# Edits to a minibinder against an RNase H domain protein

The starting design was a 75-residue minibinder that laid its first helix and several strands against a helix of the target, an RNase H type-1 domain-containing protein from Acidobacteriota. All structures and binding outcomes here were computed, not measured.

Target sequence: MIVAYIDGGARGNPGPAGYGVRIEAADGTLLDELHGGIGIATNNVAEYNGLLAALQWAIDRGERDVHIRADSELLVKQMRGEYKVKNPGLQALCARARLLVMQLDRVVFEHVRREFNKEADRLSNLGMDEAEAAVRSGVPRATD

Starting design: QRPLREDEARIELRIGDKVREFIVERKELFQVVDRVIEAFHERGIEEYENRIEDDGKKLILRGGDLRAEIILLEQ

Here is the predicted structure of the unmutated complex.
């Protein structure tokens, strides 16, 4: 079992956006830290990109039991099926996230307060810094 | 059929009354979702819901009069 703390944000809504992920073993041992800029996007898009990155990391490493912690109550409730996702852009990201969840044995979504998500927040700011730097320099992001 | 490689998945894709079965690399699974979304777009359907059913093996997308299913047959 691993625990992944996720966050995402944008400077503007939309604006330069990035995600952050802190990945721990069940005993709290740090396994990895992820971050990245995603160009111009909304906060919710950035948060879902953090989720996608965490789930993909688990699949790539053969981890089959994943506990996702996020300070986005909306994302947690949407992934639990408690809230509908009506935004077309978020529906695509949600569908992609669910397809990744289907490849794992167990995924648990838990809302945590912002105070308990500080490292993922810090990493998401690194991602936003990358996105912002790319916009200011005029250097295009590589597309995947 | 041949056995799946570790990085592959066997998929049944249903869009309305059309059904296809194929193998994809796991890193390309999002292309299956993209094809479904294109089918909704082509019909002018902009709002749809998605949910997982069938003990975690089926992803359903539904909007307007279109239903699509992505079924993970083997992984």

Binder Leu29, Phe30, Val33 and Ile37 lined the target helix from Ala92 to Gln103, while binder Ile52, Leu59 and Leu72 gathered around target Met102. Among the polar contacts, binder Asp34 formed a salt bridge with target Arg96, and binder Asn50 hydrogen-bonded to target Arg98. Each trial was compared with the baseline, the best design up to that point.

Trial 1. Asp34Trp/Gly56Val was predicted to impair binding severely and was dropped. Binder Asp34 had paired with target Arg96, and loop residue Gly56 had grazed target Met102, but the variant could not be placed reliably. Losing the charge pair or stiffening the loop could each have been responsible.

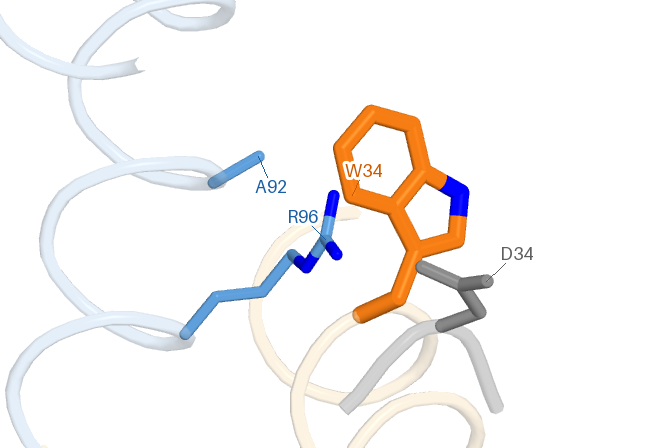
Asp34Trp is shown with the old side chain gray, the new one orange, and target Ala92 and Arg96 blue. Throughout, dashed lines are the polar contacts of just the one model drawn; the description keeps to bonds found in a majority of the models.

Trial 2. Relative to the baseline, Glu47Asp/Asn50Ser was predicted to favor complex formation. Binder Asp47 hydrogen-bonded to target Gln91, which Glu47 had hardly reached. On the third strand, Ser50 kept asparagine's contacts with target Ala95 and Arg98 and added a backbone hydrogen bond to the latter. Binder Tyr48 also gained a bond to the backbone of target Ala92. Shorter side chains may have allowed a closer fit, although neither edit was tested alone. Both were carried forward.

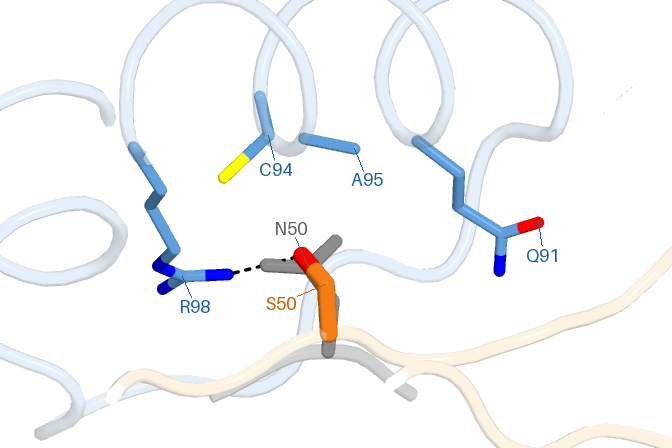
Asn50Ser is shown with target Gln91, Ala95 and Arg98.

Trial 3. With Ser50Leu, the binder ranked far below the baseline in predicted binding, so serine stayed. Leucine touched target Ala95 and Arg98 but lost serine's hydrogen bonds to Arg98, and binder Asp47 lost its bond to target Gln91. The site appeared to need a compact polar residue.

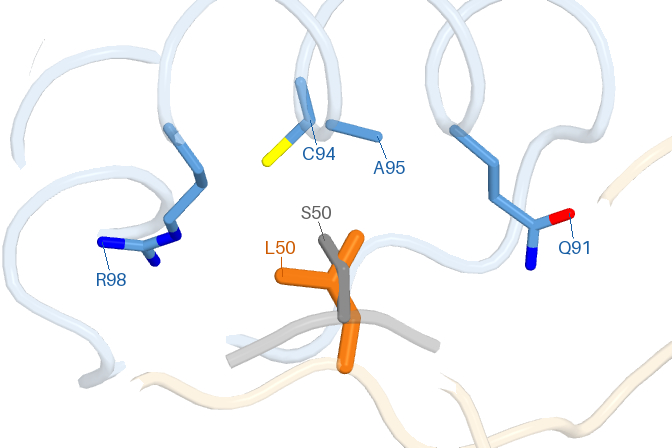
Ser50Leu is shown beside target Ala95 and Arg98.

Trial 4. The Tyr48Phe mutant showed enhanced binding in the model and became the baseline. This binder loop residue kept its backbone hydrogen bond and packing with target Gln91, while giving up its contacts with target Ala92, including a hydrogen bond. The contacts did not explain the gain, though the hydroxyl may have cost more to strip of water than its bond repaid.

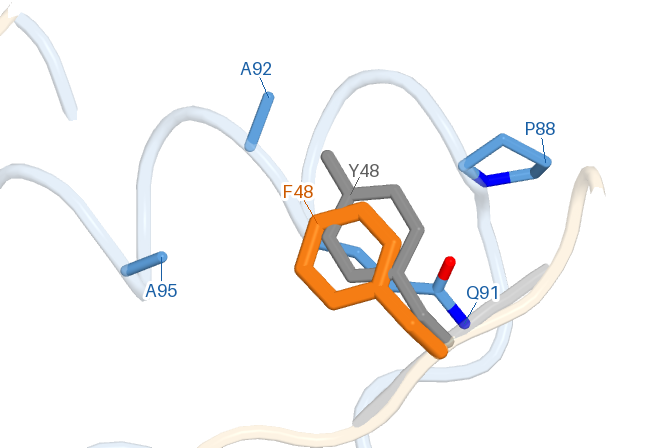
Tyr48Phe is shown with target Pro88, Gln91 and Ala92.

Trial 5. Arg26His was flagged as probably tighter than the baseline in predicted binding and was retained. Binder Arg26, in a loop, had by then only brushed target Gln103. Histidine lay against target Ile59 and made a backbone hydrogen bond to target Gln56, while binder Leu29 gained contact with target Leu99 and Leu100. The benefit may have come from the wider footprint or the better seating nearby.

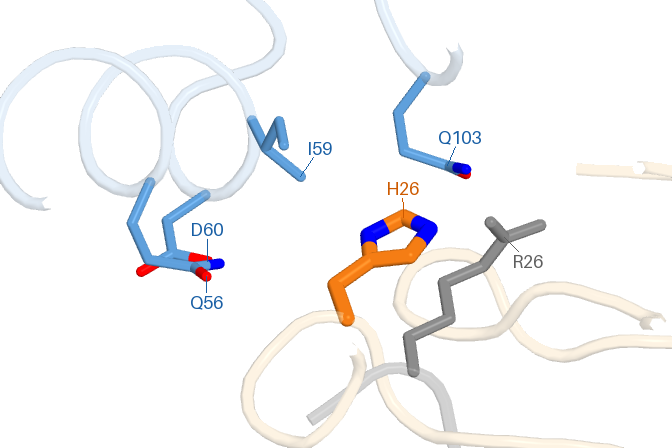
Arg26His is shown with target Gln56, Ile59 and Gln103.

Trial 6. Phe30Val/Leu59Arg was expected to impair binding greatly and was discarded. Binder Phe30 had rested on target Arg96, and binder Leu59, on the fourth strand, against target Arg98, Leu99 and Met102. No dependable arrangement emerged for the variant. A positive charge in a greasy patch beside Arg98 was a plausible cause, but its effect could not be separated from that of Phe30Val.

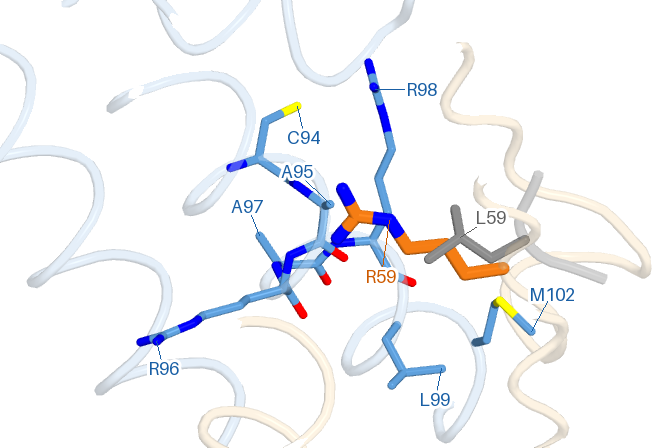
Leu59Arg is laid onto the earlier design's pose near target Arg98, Leu99 and Met102.

Trial 7. Relative to the baseline, Leu59Ile seemed to strongly disfavor the modelled complex and was not kept. Isoleucine reached the same target residues as leucine, yet binder Ile52 lost target Met102, and binder Leu29 lost target Leu100. Branching closer to the backbone may have disturbed the surrounding fit.

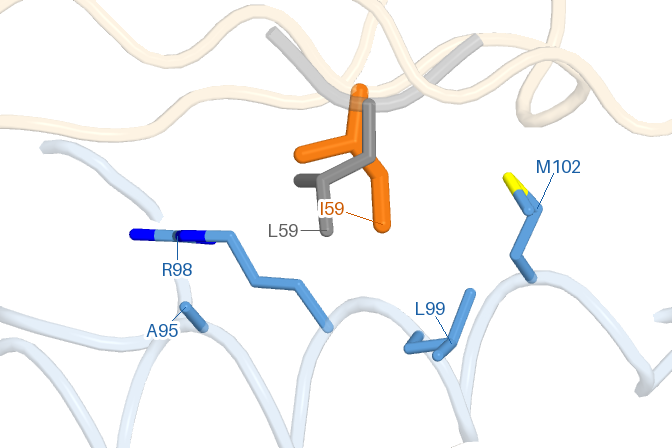
Leu59Ile is shown with target Arg98, Leu99 and Met102.

Trial 8. With Leu59Pro, the binder fell far below the baseline in predicted binding, and the edit was rejected. The model gave no trustworthy placement. Proline lacks both leucine's reach toward target Leu99 and Met102 and the amide hydrogen used in strand pairing, so the binder's sheet may also have suffered.

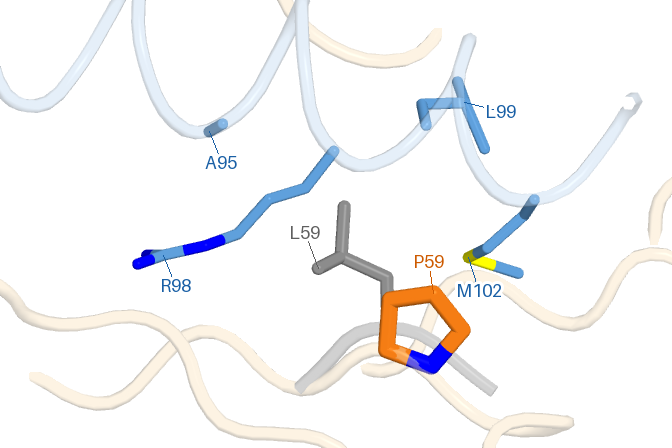
Leu59Pro is laid onto the earlier design's pose beside target Leu99 and Met102.

Trial 9. The Leu59His mutant had sharply diminished computed binding, so leucine remained. Histidine still met target Arg98 and Met102 but traded Leu99 for Ala95, which binder Ser50 no longer touched. A flat, polar ring apparently could not substitute for leucine's shape and hydrophobicity.

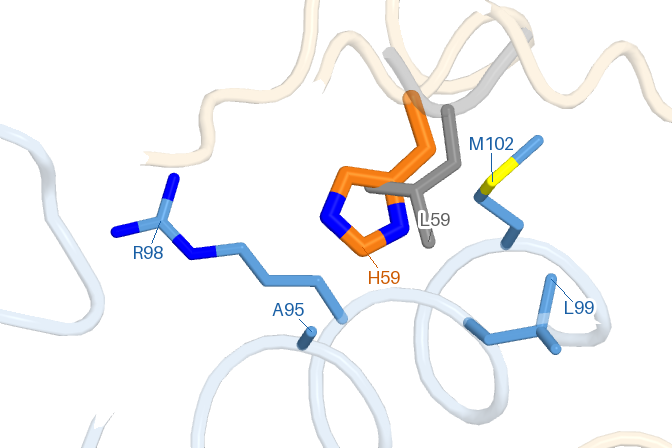
Leu59His is shown with target Ala95, Arg98, Leu99 and Met102.

Trial 10. Lys27Asn/Ile52Tyr was probably indistinguishable from the baseline in predicted affinity and was not adopted. Binder Asn27 lacked lysine's salt bridge to target Asp60. Binder Tyr52 kept isoleucine's contacts with target Arg98 and Met102, lost Val101, and hydrogen-bonded to the Arg98 backbone. The edits may have been individually neutral or may have offset each other.

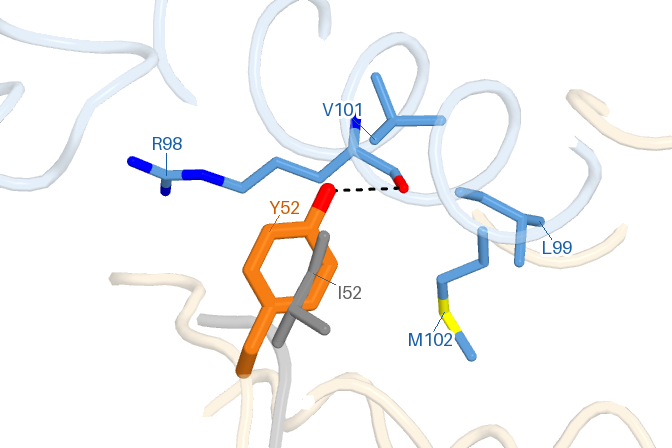
Ile52Tyr is shown with target Arg98, Val101 and Met102.

Trial 11. Phe48Tyr was predicted to impair binding, and phenylalanine stayed. The restored hydroxyl brought back the hydrogen bond to the backbone of target Ala92, replacing the packing that binder Phe48 by then made there. This agreed with trial 4 and suggested a preference for a plain nonpolar ring.

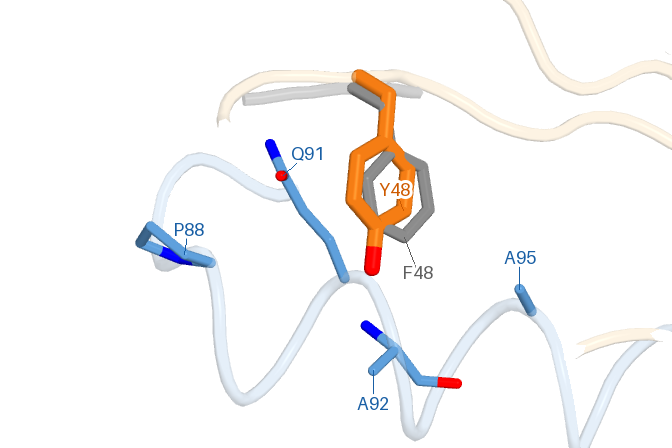
Phe48Tyr is shown beside target Gln91 and Ala92.

Trial 12. Relative to the baseline, Lys27Arg/Leu29Glu was computed to disfavor complex formation heavily and was dropped. Binder Arg27 preserved the salt bridge to target Asp60 and also touched target Gln56. On the first helix, Glu29 kept target Leu99 and hydrogen-bonded to target Gln103 but lost Leu100. A charge beside those leucines seemed the likelier cause, though it was not isolated.

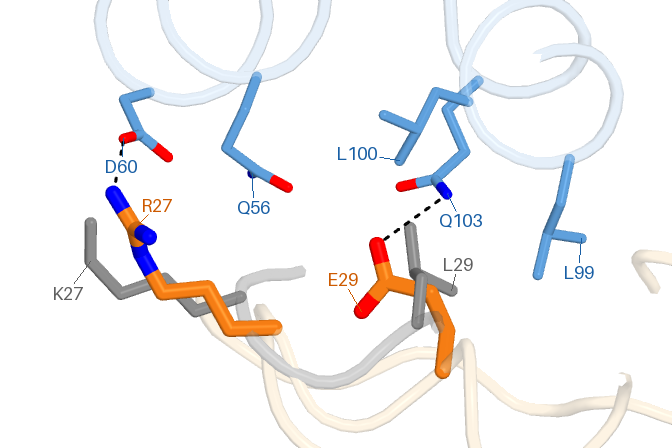
Lys27Arg/Leu29Glu is shown with target Asp60, Leu99, Leu100 and Gln103.

Trial 13. With Phe48Pro/Gln75Tyr, the binder ranked far below the baseline in expected binding, and neither edit was kept. Binder Pro48 lost the backbone hydrogen bond to target Gln91 and nearly all the ring's packing. At the binder's end, Tyr75 stayed against target Gln103 but bonded to the backbone of Met102 instead of Gln103. The losses at position 48 looked more serious, although either edit could have contributed.

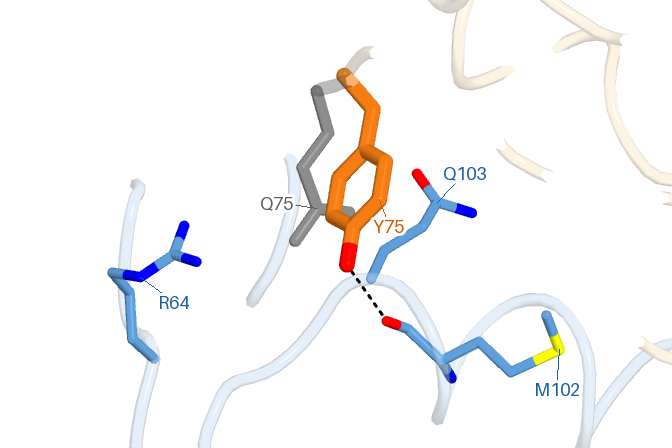
Gln75Tyr is shown with target Arg64, Met102 and Gln103.

Trial 14. The Gln75Trp mutant roughly preserved predicted binding, leaving the baseline unchanged. Tryptophan leaned on target Gln103 without glutamine's hydrogen bond. Binder His26 lost its contacts, while binder Phe30 and Leu72 gained target Leu100 and Leu99, respectively, perhaps in compensation.

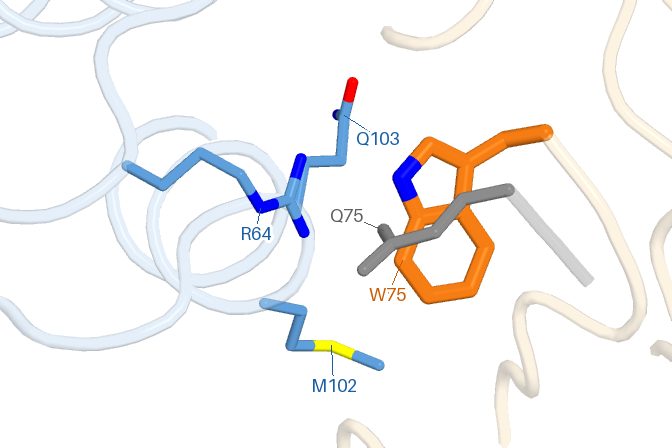
Gln75Trp is shown beside target Arg64, Met102 and Gln103.

Trial 15. Leu29His was flagged as probably far looser than the baseline in modelled binding and was rejected. Histidine gained a hydrogen bond to target Gln103 but lost target Leu100, which binder Phe30 picked up. As with glutamate, a polar bond seemed a poor exchange for leucine's hydrophobic fit.

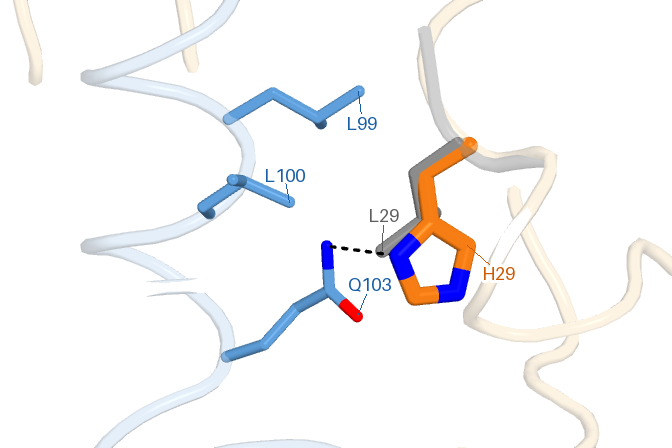
Leu29His is shown with target Leu99, Leu100 and Gln103.

Trial 16. Arg51Pro was expected to impair binding and was set aside. Both residues merely skimmed target Arg98, so direct contacts did not explain the decline. Proline may have distorted the binder's third strand between Ser50 and Ile52, consistent with contacts shifting elsewhere.

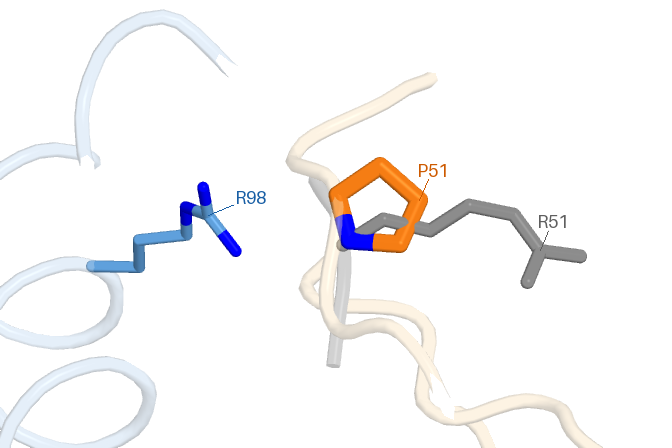
Arg51Pro is shown beside target Arg98.

Trial 17. Relative to the baseline, Asp34Lys was predicted to strongly disfavor complex formation, so aspartate stayed. The salt bridge to target Arg96 disappeared, and lysine found no lasting partner, probably because like charges repelled. This single edit supported a role for the lost charge pair in trial 1.

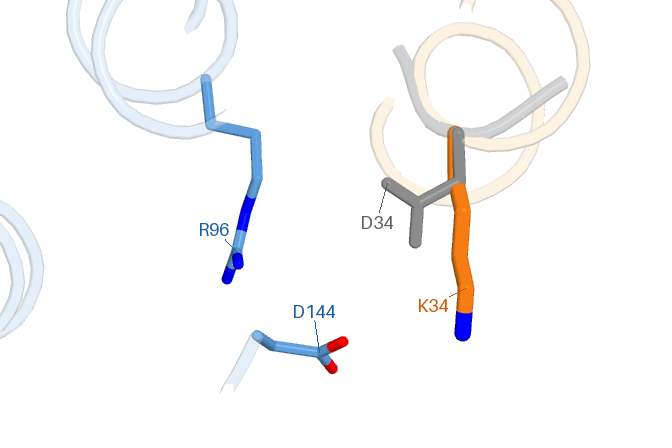
Asp34Lys is shown with target Arg96 and Asp144.

Trial 18. With Phe48Pro/Ile52Gln, the binder ranked far below the baseline in computed binding, and both edits were discarded. Binder Phe48 had covered target Gln91 and Ala92, and binder Ile52 had met target Arg98, Val101 and Met102. The variant's position was too uncertain to assign contacts. Pro48 also featured in trial 13, which implicated it without clearing Gln52.

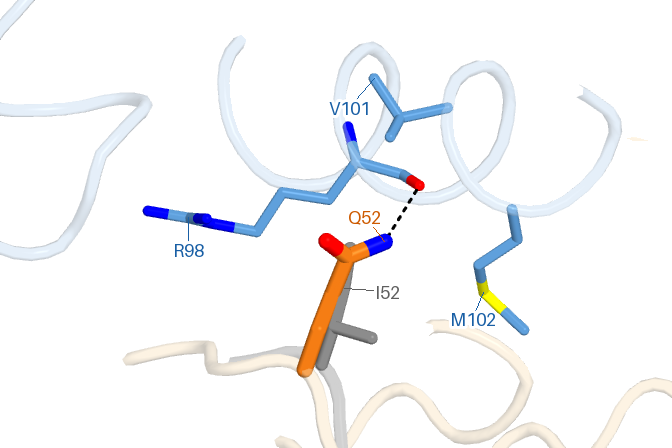
Ile52Gln is shown with target Arg98, Val101 and Met102.

The best design came from trial 5 and carried Arg26His/Glu47Asp/Tyr48Phe/Asn50Ser. Its predicted binding was far better than that of the starting design, and its interface was modelled with confidence.

Final design: QRPLREDEARIELRIGDKVREFIVEHKELFQVVDRVIEAFHERGIEDFESRIEDDGKKLILRGGDLRAEIILLEQ

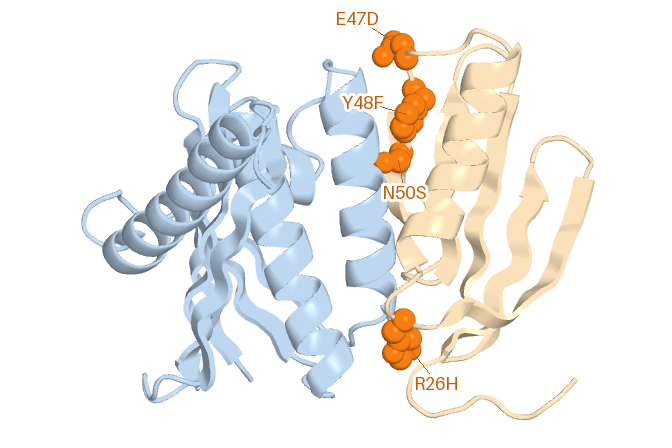
The final complex is shown with the target pale blue, the binder pale orange, and side chains that differ from the start as orange spheres.

The predictions favored a binder that covered target Leu99, Leu100 and Met102 with well-fitted nonpolar side chains, particularly leucines at binder positions 29 and 59, supported by Val33, Ile52, Ile70 and Leu72. Around that patch, they favored an acid at binder position 34 facing target Arg96 and a small hydrogen-bonding residue at 50 facing target Arg98. Near target Gln91, they preferred phenylalanine to tyrosine at binder position 48, alongside Asp47, which was only introduced together with Ser50. Histidine suited binder position 26, while positions 27, 52 and 75 tolerated some change.

The changes to avoid on the binder, by these predictions, were polar or charged residues at 29 and 59, even isoleucine at 59, a positive charge at 34, a bulky nonpolar residue at 50, and proline in the interface strands or, probably, at 48.